Client: The target is a TonB C-terminal domain-containing protein from Pseudoalteromonas, and the binder is a minibinder of 74 residues.
Target sequence: MYKSLFALTLVCTSISSFANPDLSGRNPFVDIQAQVLDTSTGKPTWQRLDHIPYVQYPTGLLNQQGSGCAIVNFAVTPDGVVKNLNIENSAPKRFSKDVRKAARQIVRDWQWPERTDDQTLELTMRFDYCLTFDYDKKSEAIAMCVEHSEQACE
Starting binder, the first reference: MTKQEKIEKAIEFIRSFPKIDGDLAFMKSGLMDMKNGEATEAEIKQMRHLLEKILKKHPEESKEFYELLSELVQ

Co-folded model of the target and the binder:
């Protein structure tokens, strides 16, 4: 009987996308850090107005209990419109799709302040995705994330 | 229930989910920060915004959990 509803149900609910780690017995620490640089000076010119918009932690990184990063180039108009969004790099390469998707969401959902100067700003942001599945090691995980954020995103 | 007891109940409730995705991992991480007095206002705002998304994804498990979390992230 090709009442295919059964096939869809079975495929959607039990499948390999659910090879996610079993977190039921563990207490994770999850954080996303952001750096914003003016590419012409190398200095921060834009600060987060509030907080990083929530984005789901990249699924591939979650499954491997791993960290990652992405570098994003884009422009912001005076009225806060994002243009020319380009992912310059991301790591690890085997989860590049998920890492890049998260980076795009952060930039698109970020509330960019309005400015009066009529200038479109060219910006580069780096995001670092930090995770540990042992919350008691939160401080160590943050320190390692900071250390990695100072290295090339590769 | 005390605030601490509510936090611990919320953490335990997440443990009862058959699969935990990145949204629930973030929520559990935030609850651990709250338990230890280390949650930032930015983190609590993110948990607040996330709460509706979790309810949509997990409607059958979520009523008591939503009520508990909404009290915690006010």
């Amino acid at each position: 009987m090709y009442k295919s509803l059964f096939a869809l149900t079975l495929v959607c609910t039990s499948i390999s996308s659910f090879a996610n780690p079993d977190l039921s017995g563990r207490n994770p620490f999850v954080d996303i850090q952001a750096q914003v640089l003016d590419t012409s000076t190398g200095k921060p010119t834009w600060q987060r107005l509030d907080h990083i918009p929530y984005v789901q932690y990249p699924t591939g990184l979650l499954n491997q209990q791993g960290s990652g990063c992405a570098i994003v180039n884009f422009a912001v108009t005076p009225d806060g419109v994002v243009k020319n969004l380009n992912i310059e790099n991301s790591a690890p390469k085997r989860f590049s799709k998920d890492v890049r998707k998260a980076a795009r969401q952060i930039v698109r959902d970020w509330q960019w302040p309005e400015r009066t100067d009529d200038q479109t700003l060219e910006l580069t942001m780096r995001f670092d995705y930090c995770l540990t599945f042992d919350y008691d090691k939160k401080s160590e995980a943050i320190a390692m994330c900071v250390e990695h954020s100072e290295q090339a995103c590769e | 229930m005390t605030k601490q007891e509510k936090i611990e109940k919320a953490i335990e409730f997440i443990r009862s989910f058959p699969k935990i995705d990145g949204d629930l991992a973030f929520m559990k991480s935030g609850l651990m920060d709250m338990k230890n007095g280390e949650a930032t206002e930015a983190e609590i705002k993110q948990m607040r915004h996330l709460l509706e998304k979790i309810l949509k994804k997990h409607p059958e498990e979520s009523k008591e959990f939503y009520e508990l979390l909404s009290e915690l992230v006010q």
Where does the binder sit?

Consultant: On the target's loop from Asn20 to Pro28, the short strand at Phe29 and Val30, the loop from His51 to Tyr57, and a polar corner at Tyr135 and Lys138. Binder helix 2 supplies most of the contacts and helix 3 covers Tyr54. Every structure, gain, loss or null effect discussed here is a computational estimate, not a measurement. Mutations made together share their outcome unless another variant separates them.

Client: Take Lys19 to Gly, Ala25 to Arg, Phe26 to Leu and Asn36 to Gln. How does this variant stack up against the reference on binding?

Consultant: Far behind it, by prediction, so the reference stands. The variant's modelled pose is too uncertain to read, which leaves only the old contacts as evidence. In helix 2, Phe26 packs against target Tyr54, and Ala25 lies lightly against Pro28, Val30 and Leu62. Long, charged Arg probably suits that greasy patch poorly. Asn36 only brushes Tyr135, and Lys19 has no lasting contact.

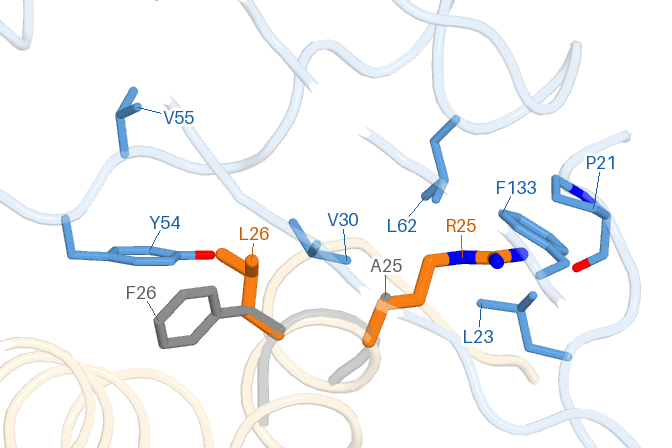
Ala25 to Arg and Phe26 to Leu laid onto the earlier design's pose, with the old side chains gray, the new ones orange and target residues including Val30, Tyr54 and Leu62 blue. Only one of the repeated predictions is pictured each time, with dashes for its possible hydrogen bonds; a bond that most other predictions lack is treated as absent in the text.

Client: Describe the binding consequence of Arg15 to Tyr, Ala42 to Tyr, Lys45 to Leu and Lys53 to Tyr.

Consultant: Decline, as predicted, and the reference is kept. Ala42, on helix 3, packs against target His51, and a side chain as large as Tyr may not fit there. Arg15 grazes Ser24 and Asn27, Lys53 grazes Tyr54 and Gln56, and Lys45 touches nothing steadily. The new pose can't be trusted, so the replacements' contacts are unknown.

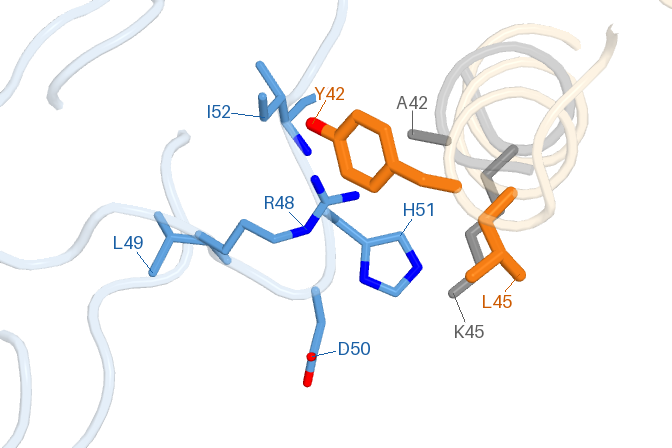
Ala42 to Tyr and Lys45 to Leu, near target residues His51 and Ile52.

Client: How would binding shift if the binder took on Asp21 to Ser, Asp33 to Glu, Glu38 to Asp and Leu50 to Trp?

Consultant: It would probably weaken, so nothing is carried forward. Asp33 and Glu38 both hydrogen-bond to target Tyr135 and form salt bridges with Lys138. Their replacements keep the negative charge but change its reach, which may be enough to disturb the pairing. Leu50 also packs on Tyr54, while Asp21 only skims Gln56 and Leu62. Again, no dependable pose shows what replaces these contacts.

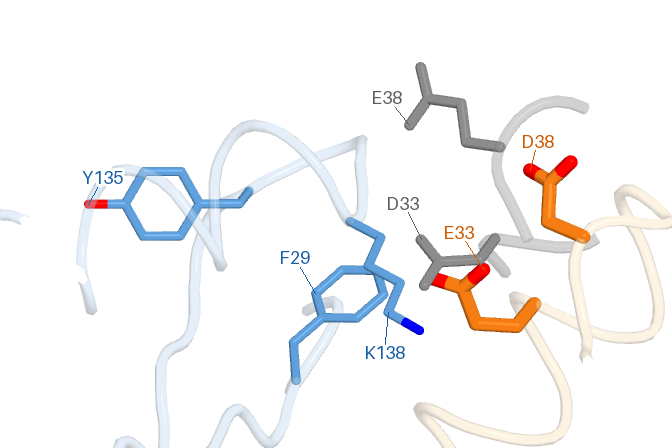
Asp33 to Glu and Glu38 to Asp, near target residues Tyr135 and Lys138.

Client: Where does the variant with Ile20 to Met, Asp21 to Glu, Phe26 to Trp and Gln46 to Ser land relative to the reference?

Consultant: Below it, according to the predictions; the reference holds. Gln46, on helix 3, uses its side chain to hydrogen-bond to the backbone of target Ile52, and the shorter Ser probably can't reach as far. Ile20 packs on Leu23 and Phe26 on Tyr54, so those contacts are disturbed too. The model gives no firm view of the new arrangement.

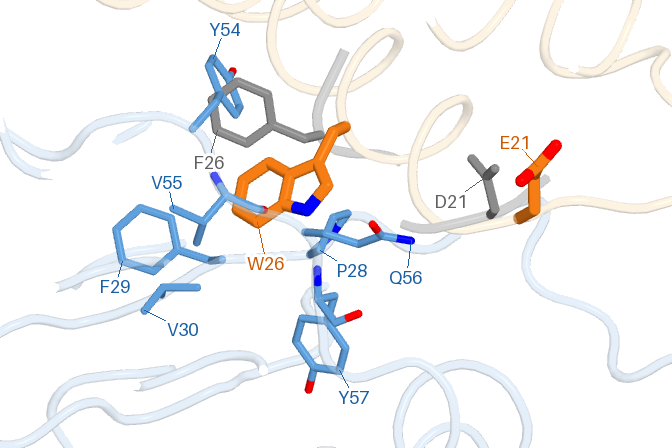
Phe26 to Trp and Asp21 to Glu, near target residues Tyr54, Val55 and Gln56.

Client: Choose one label for Ile20 to Tyr with Lys53 to Leu: beneficial, detrimental, or neutral.

Consultant: Detrimental, by prediction, and the reference is unchanged. Ile20 sits in the loop before helix 2 and packs on target Leu23. Tyr is bulkier and more polar, so it may fit that greasy contact less well. Lys53 makes only light contact with Tyr54 and Gln56. The pose is unclear, and the two effects can't be separated.

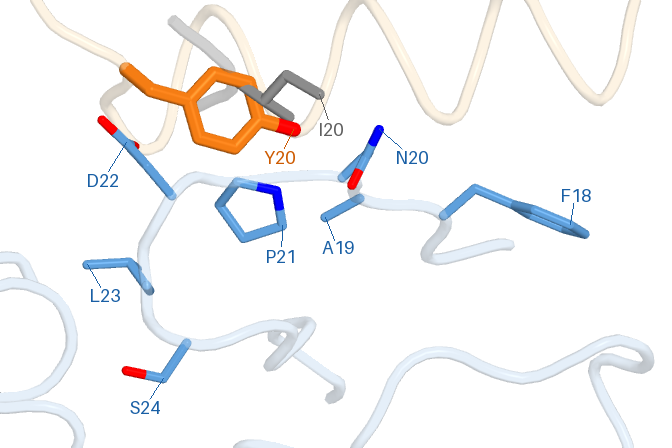
Ile20 to Tyr, near target residues Asn20, Pro21 and Leu23.

Client: How does a variant with Arg15 to Phe, Ile20 to Tyr, Phe26 to Leu and Lys57 to Ser compare with the reference?

Consultant: It is predicted to be far behind, so the reference remains. Leu gives up the aromatic ring that Phe26 sets against target Tyr54, a plausible cost. Ile20 again loses its place on Leu23, Arg15 its light touch on Ser24 and Asn27, and Lys57 a faint one on Gln56. With no reliable pose, the blame stays shared.

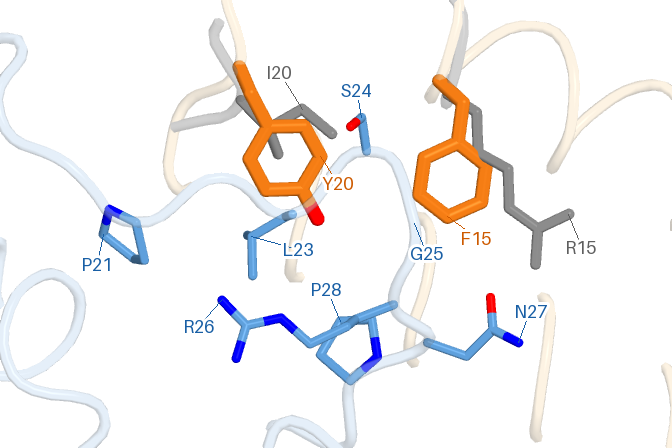
Ile20 to Tyr and Arg15 to Phe laid onto the earlier design's pose, near target residues Leu23, Ser24 and Asn27.

Client: What do Gly22 to Leu, Asp23 to Ser, Lys28 to Met and Ala42 to Leu do to binding?

Consultant: Decline, on the computed ranking; none is kept. Asp23, early in helix 2, hydrogen-bonds to target Tyr54 and packs on Gln56. Ser is shorter and uncharged, so it may not replace that contact. Lys28 hydrogen-bonds to the backbone of Arg26 and packs on Asn27 and Pro28, Ala42 packs on His51, and Gly22 lies lightly near Tyr54, Gln56 and Leu62. The variant's own contacts can't be resolved.

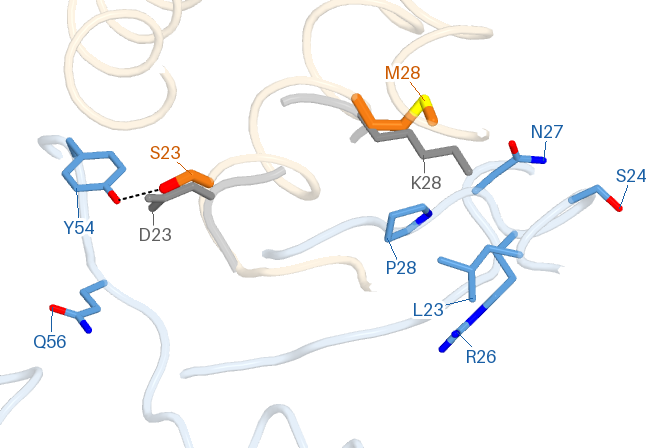
Lys28 to Met and Asp23 to Ser, near target residues Asn27, Pro28, Tyr54 and Gln56.

Client: Would Lys28 to Arg with Asp33 to Asn shift binding?

Consultant: It would probably weaken it greatly, so the reference stays. Asn carries no charge and so can't keep Asp33's salt bridge with target Lys138, a likely cost. Arg28 keeps the positive charge of Lys28, but whether it keeps the contacts with Arg26, Asn27 and Pro28 is unknown, because the pose is not dependable.

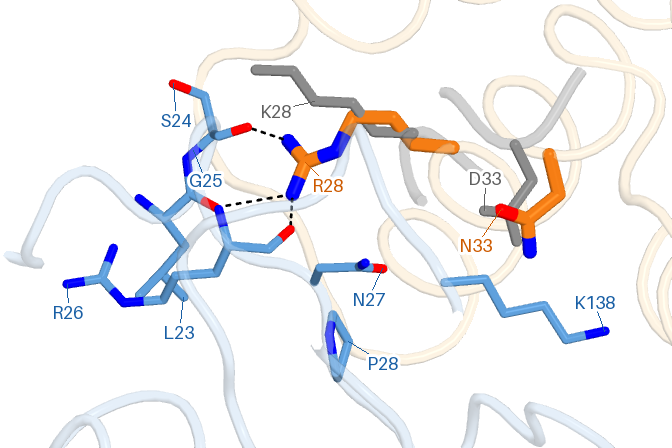
Lys28 to Arg and Asp33 to Asn, near target residues Arg26, Asn27, Pro28 and Lys138.

Client: Where does the variant with Met32 to Glu and Leu50 to Asp land?

Consultant: Far below the reference, by prediction, and it is dropped. Met32, in helix 2, packs on target Asn27 and Tyr135; Leu50, in helix 3, packs on Tyr54. Both mutations put a negative charge where a greasy side chain makes contact, which probably costs packing. The pose is too doubtful to say more.

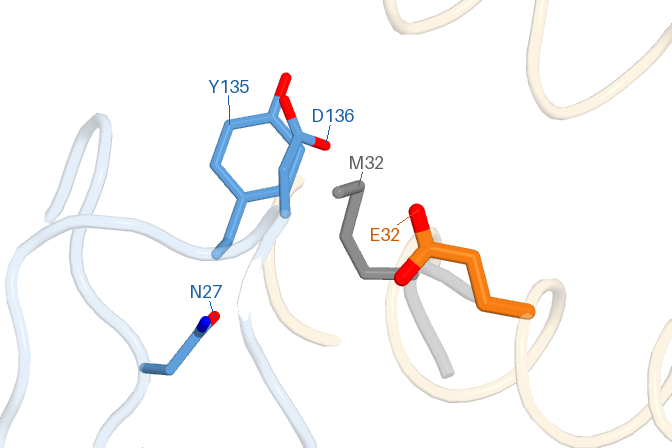
Met32 to Glu, near target residues Asn27 and Tyr135.

Client: Which label fits Lys28 to Ile with Lys53 to His?

Consultant: Beneficial, and by a large predicted margin. This variant becomes the reference, with both mutations carried forward. Ile28 still packs on target Asn27 and Pro28 but gives up the Lys hydrogen bond to the Arg26 backbone, which Arg15 now makes instead. His53 packs on Tyr54, where Lys only grazed it. Gln46 gains packing on Val55, while Phe26 loses its firm contact with Tyr54. Greasy Ile may suit Pro28 better than charged Lys, but the two mutations aren't separated.

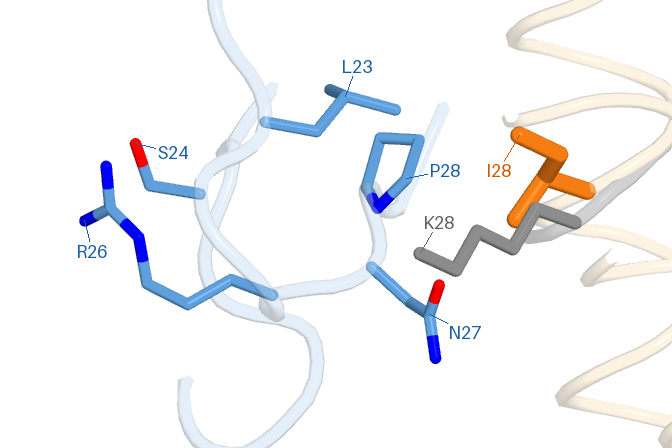
Lys28 to Ile, near target residues Arg26, Asn27 and Pro28.

Client: From this new reference, how do Ile20 to Val, Ile28 to Glu, Gln46 to Pro and Leu50 to Phe stack up?

Consultant: Far behind it, the predictions say, so they are discarded. Ile28 packs on target Asn27 and Pro28, and Glu puts a charge into that contact, a probable cost. Gln46 packs on Val55. Ile20 and Leu50 now make only light contacts, around Leu23 and Tyr54 respectively. No trustworthy pose shows the replacements.

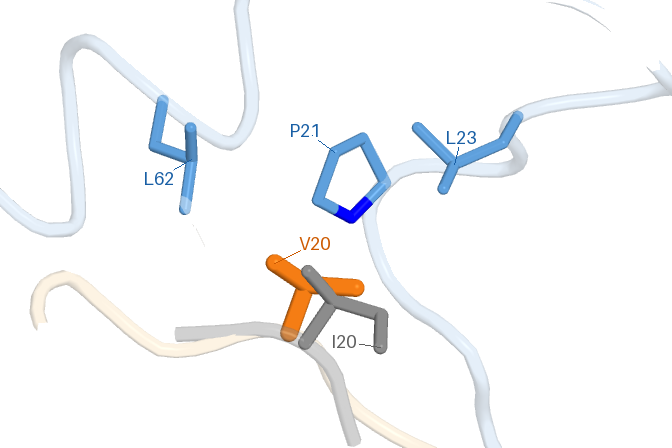
Ile20 to Val laid onto the earlier design's pose, near target residues Pro21, Leu23 and Leu62.

Client: And the consequence of Asn36 to His with Ser70 to Lys?

Consultant: None, as far as the predictions can tell, so the reference is retained. His36, late in helix 2, packs on target Tyr135, where Asn merely brushes it. Gln46 also gains a hydrogen bond to the backbone of Pro53. Residue 70 has no steady contact before or after. Why the added contacts bring no predicted gain isn't clear from the model.

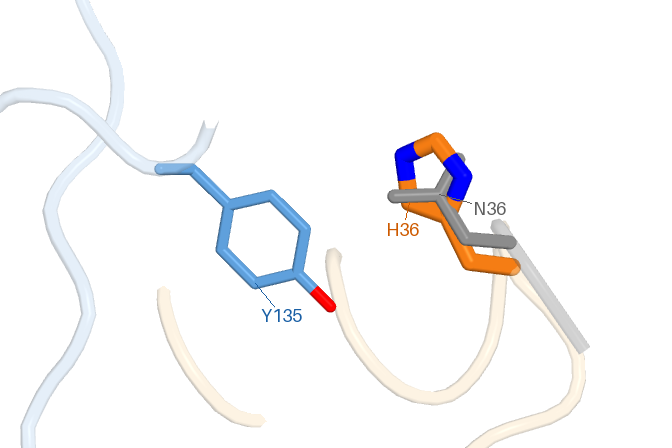
Asn36 to His, near target residue Tyr135.

Client: How would binding shift with Asp23 to Phe, Ile28 to Phe, Glu38 to Asn and Lys57 to Pro?

Consultant: It would likely weaken, and the reference stays. Phe28 keeps the packing on target Asn27 and Pro28 and adds Leu23. But Phe23 loses Asp's hydrogen bond to Tyr54, and Asn38 swaps the salt bridge with Lys138 for a hydrogen bond to Tyr135. The pose shifts, and Gln46 leaves Val55. Lost polar and charged contacts probably outweigh the extra greasy one. Residue 57 has no steady contact either way.

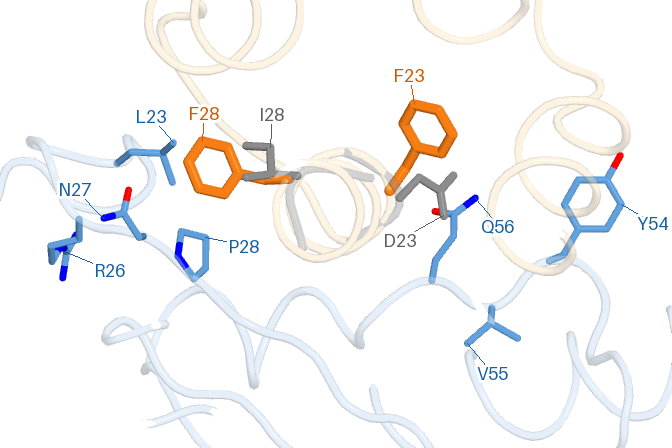
Ile28 to Phe and Asp23 to Phe, near target residues Leu23, Pro28, Tyr54 and Gln56.

Client: Where does Arg15 to Gln with Pro18 to Ile land?

Consultant: On par with the reference, by prediction, so neither mutation is adopted. Gln15, in helix 1, keeps Arg's hydrogen bonds to target Asn27 and to the Arg26 backbone but loses its packing on Leu23 and Gly25. Residue 18 goes from a faint touch on Ser17 to nothing steady, and Gln46 leaves Val55. Keeping a polar side chain at 15 may be what limits the damage.

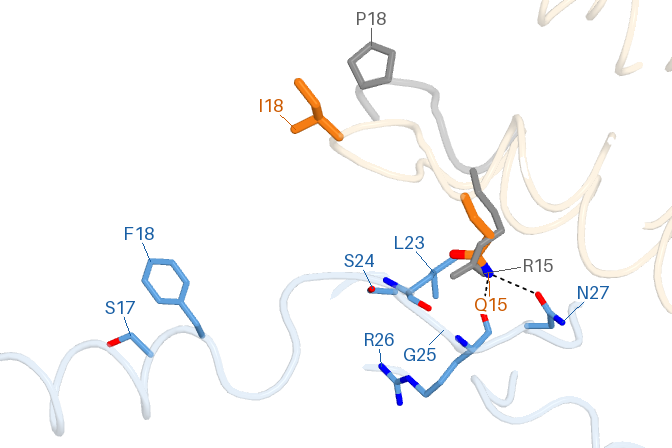
Arg15 to Gln and Pro18 to Ile, near target residues Ser17, Leu23, Arg26 and Asn27.

Client: Is Met32 to Gln with His49 to Trp beneficial, detrimental, or neutral?

Consultant: Detrimental, and strongly so in the predictions; the reference holds. Gln32 still packs on target Tyr135 but trades packing on Asn27 for a hydrogen bond. Trp49 keeps Tyr54 and adds Gln111, yet loses His49's packing on Pro53 and hydrogen bond to its backbone. Ile28 also loses Asn27, and Gln46 loses Val55. Polar Gln may simply pack less well than Met.

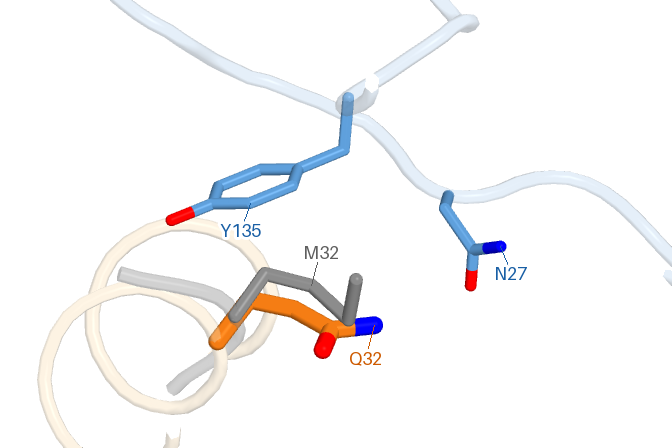
Met32 to Gln, near target residues Asn27 and Tyr135.

Client: How do Ile20 to Glu, Asp23 to Trp, Ser29 to Phe and His53 to Leu compare with the reference?

Consultant: They are predicted to fall far behind, so it remains. Ser29, in mid-helix 2, packs on target Phe29 and Val30, and its side chain hydrogen-bonds to the Val30 backbone. Phe can't make that hydrogen bond, a likely cost. Asp23's hydrogen bond to Tyr54, His53's packing on Tyr54 and Ile20's light contacts are also at stake, with no clear pose to show their fate.

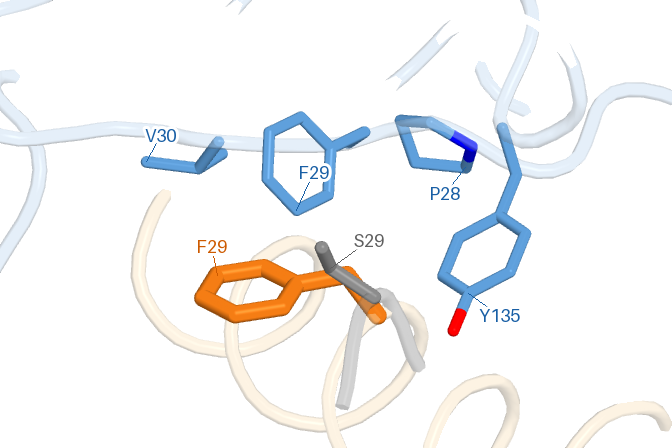
Ser29 to Phe, near target residues Phe29 and Val30.

Client: A verdict on Asp21 to Pro, Gly22 to Leu, Ala25 to Glu and Glu38 to Arg?

Consultant: Decline, and a steep one by prediction; nothing is kept. Glu38 forms a salt bridge with target Lys138, and Arg reverses the charge, so repulsion is likely there. Ala25 sits lightly by Pro28, Val30 and Leu62, Gly22 by Tyr57 and Leu62, and Asp21 by Leu62. The modelled pose is unreliable, so the shares can't be divided.

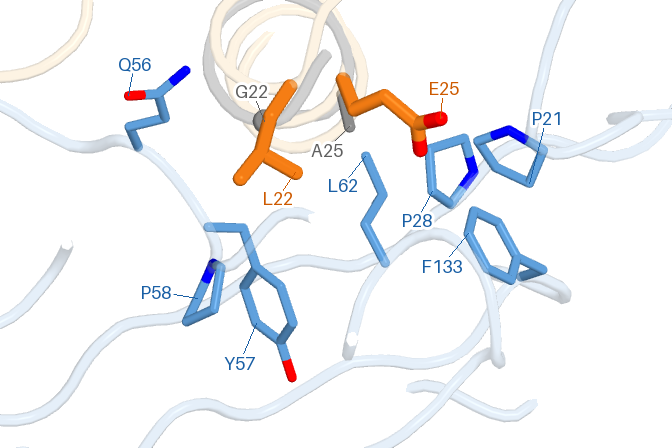
Gly22 to Leu and Ala25 to Glu laid onto the earlier design's pose, near target residues Pro28, Tyr57 and Leu62.

Client: How would binding shift with Asn36 to His, Leu50 to Val, His53 to Val and Glu60 to Asp?

Consultant: It would probably strengthen, by a plain margin, so all four mutations enter a new reference. His36 again packs on target Tyr135. Val50 packs on Tyr54, where Leu only brushed it, perhaps because the smaller side chain fits better. Val53 gives up His53's contact with Tyr54, and residue 60 touches nothing steadily. Asp23 gains packing on Gln56, while Gln46 loses Val55. His36 showed no gain alongside Lys70, but the source of this gain isn't isolated.

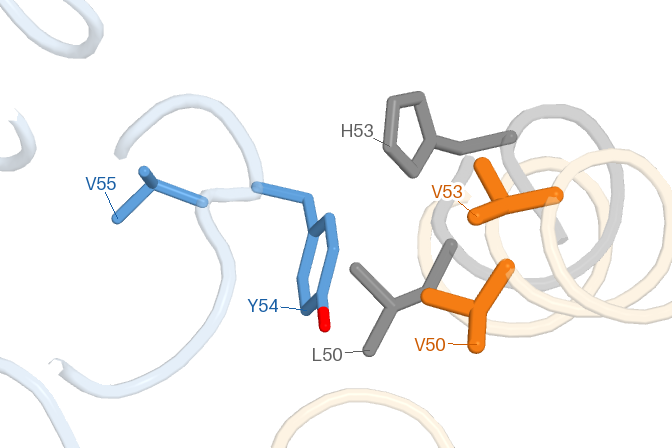
Leu50 to Val and His53 to Val, near target residues Tyr54 and Val55.

Client: Which design is best overall?

Consultant: This latest reference, predicted to bind far better than the start. It differs from the start by Lys28 to Ile, Asn36 to His, Leu50 to Val, Lys53 to Val and Glu60 to Asp.
Final sequence: MTKQEKIEKAIEFIRSFPKIDGDLAFMISGLMDMKHGEATEAEIKQMRHVLEVILKKHPDESKEFYELLSELVQ

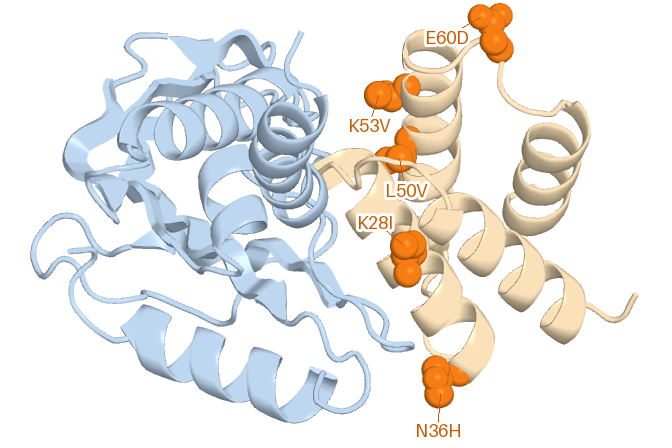
The whole final complex, with the target pale blue, the binder pale orange and the side chains that differ from the start as orange spheres.

Client: So what does this target want from a binder?

Consultant: The predictions favor a helix 2 that mixes greasy and acidic contacts. Position 28 does best as Ile against target Asn27 and Pro28, though its partners changed too. Met32 belongs against Asn27 and Tyr135; both polar replacements sit in variants that fall far behind. Asp33 and Glu38 should stay acidic, and at their present lengths, to face Lys138. Asp23 and Ser29 serve as small polar contacts to Tyr54 and the Val30 backbone, and His36 is a reasonable partner for Tyr135.

Around Tyr54, the predictions favor Phe26 and a modest greasy residue, Val, at 50. Position 53 seems not to need a contact of its own. Position 15 wants a polar side chain that can reach Asn27 and the Arg26 backbone; Arg and Gln come out level.

What to avoid is bulk at Gly22 or Ala42, charge at Ala25, and lost or reversed charge facing Lys138. Most of these warnings come from mutations tested together, so they are leanings rather than rules, and whether any of these designs really binds is unknown.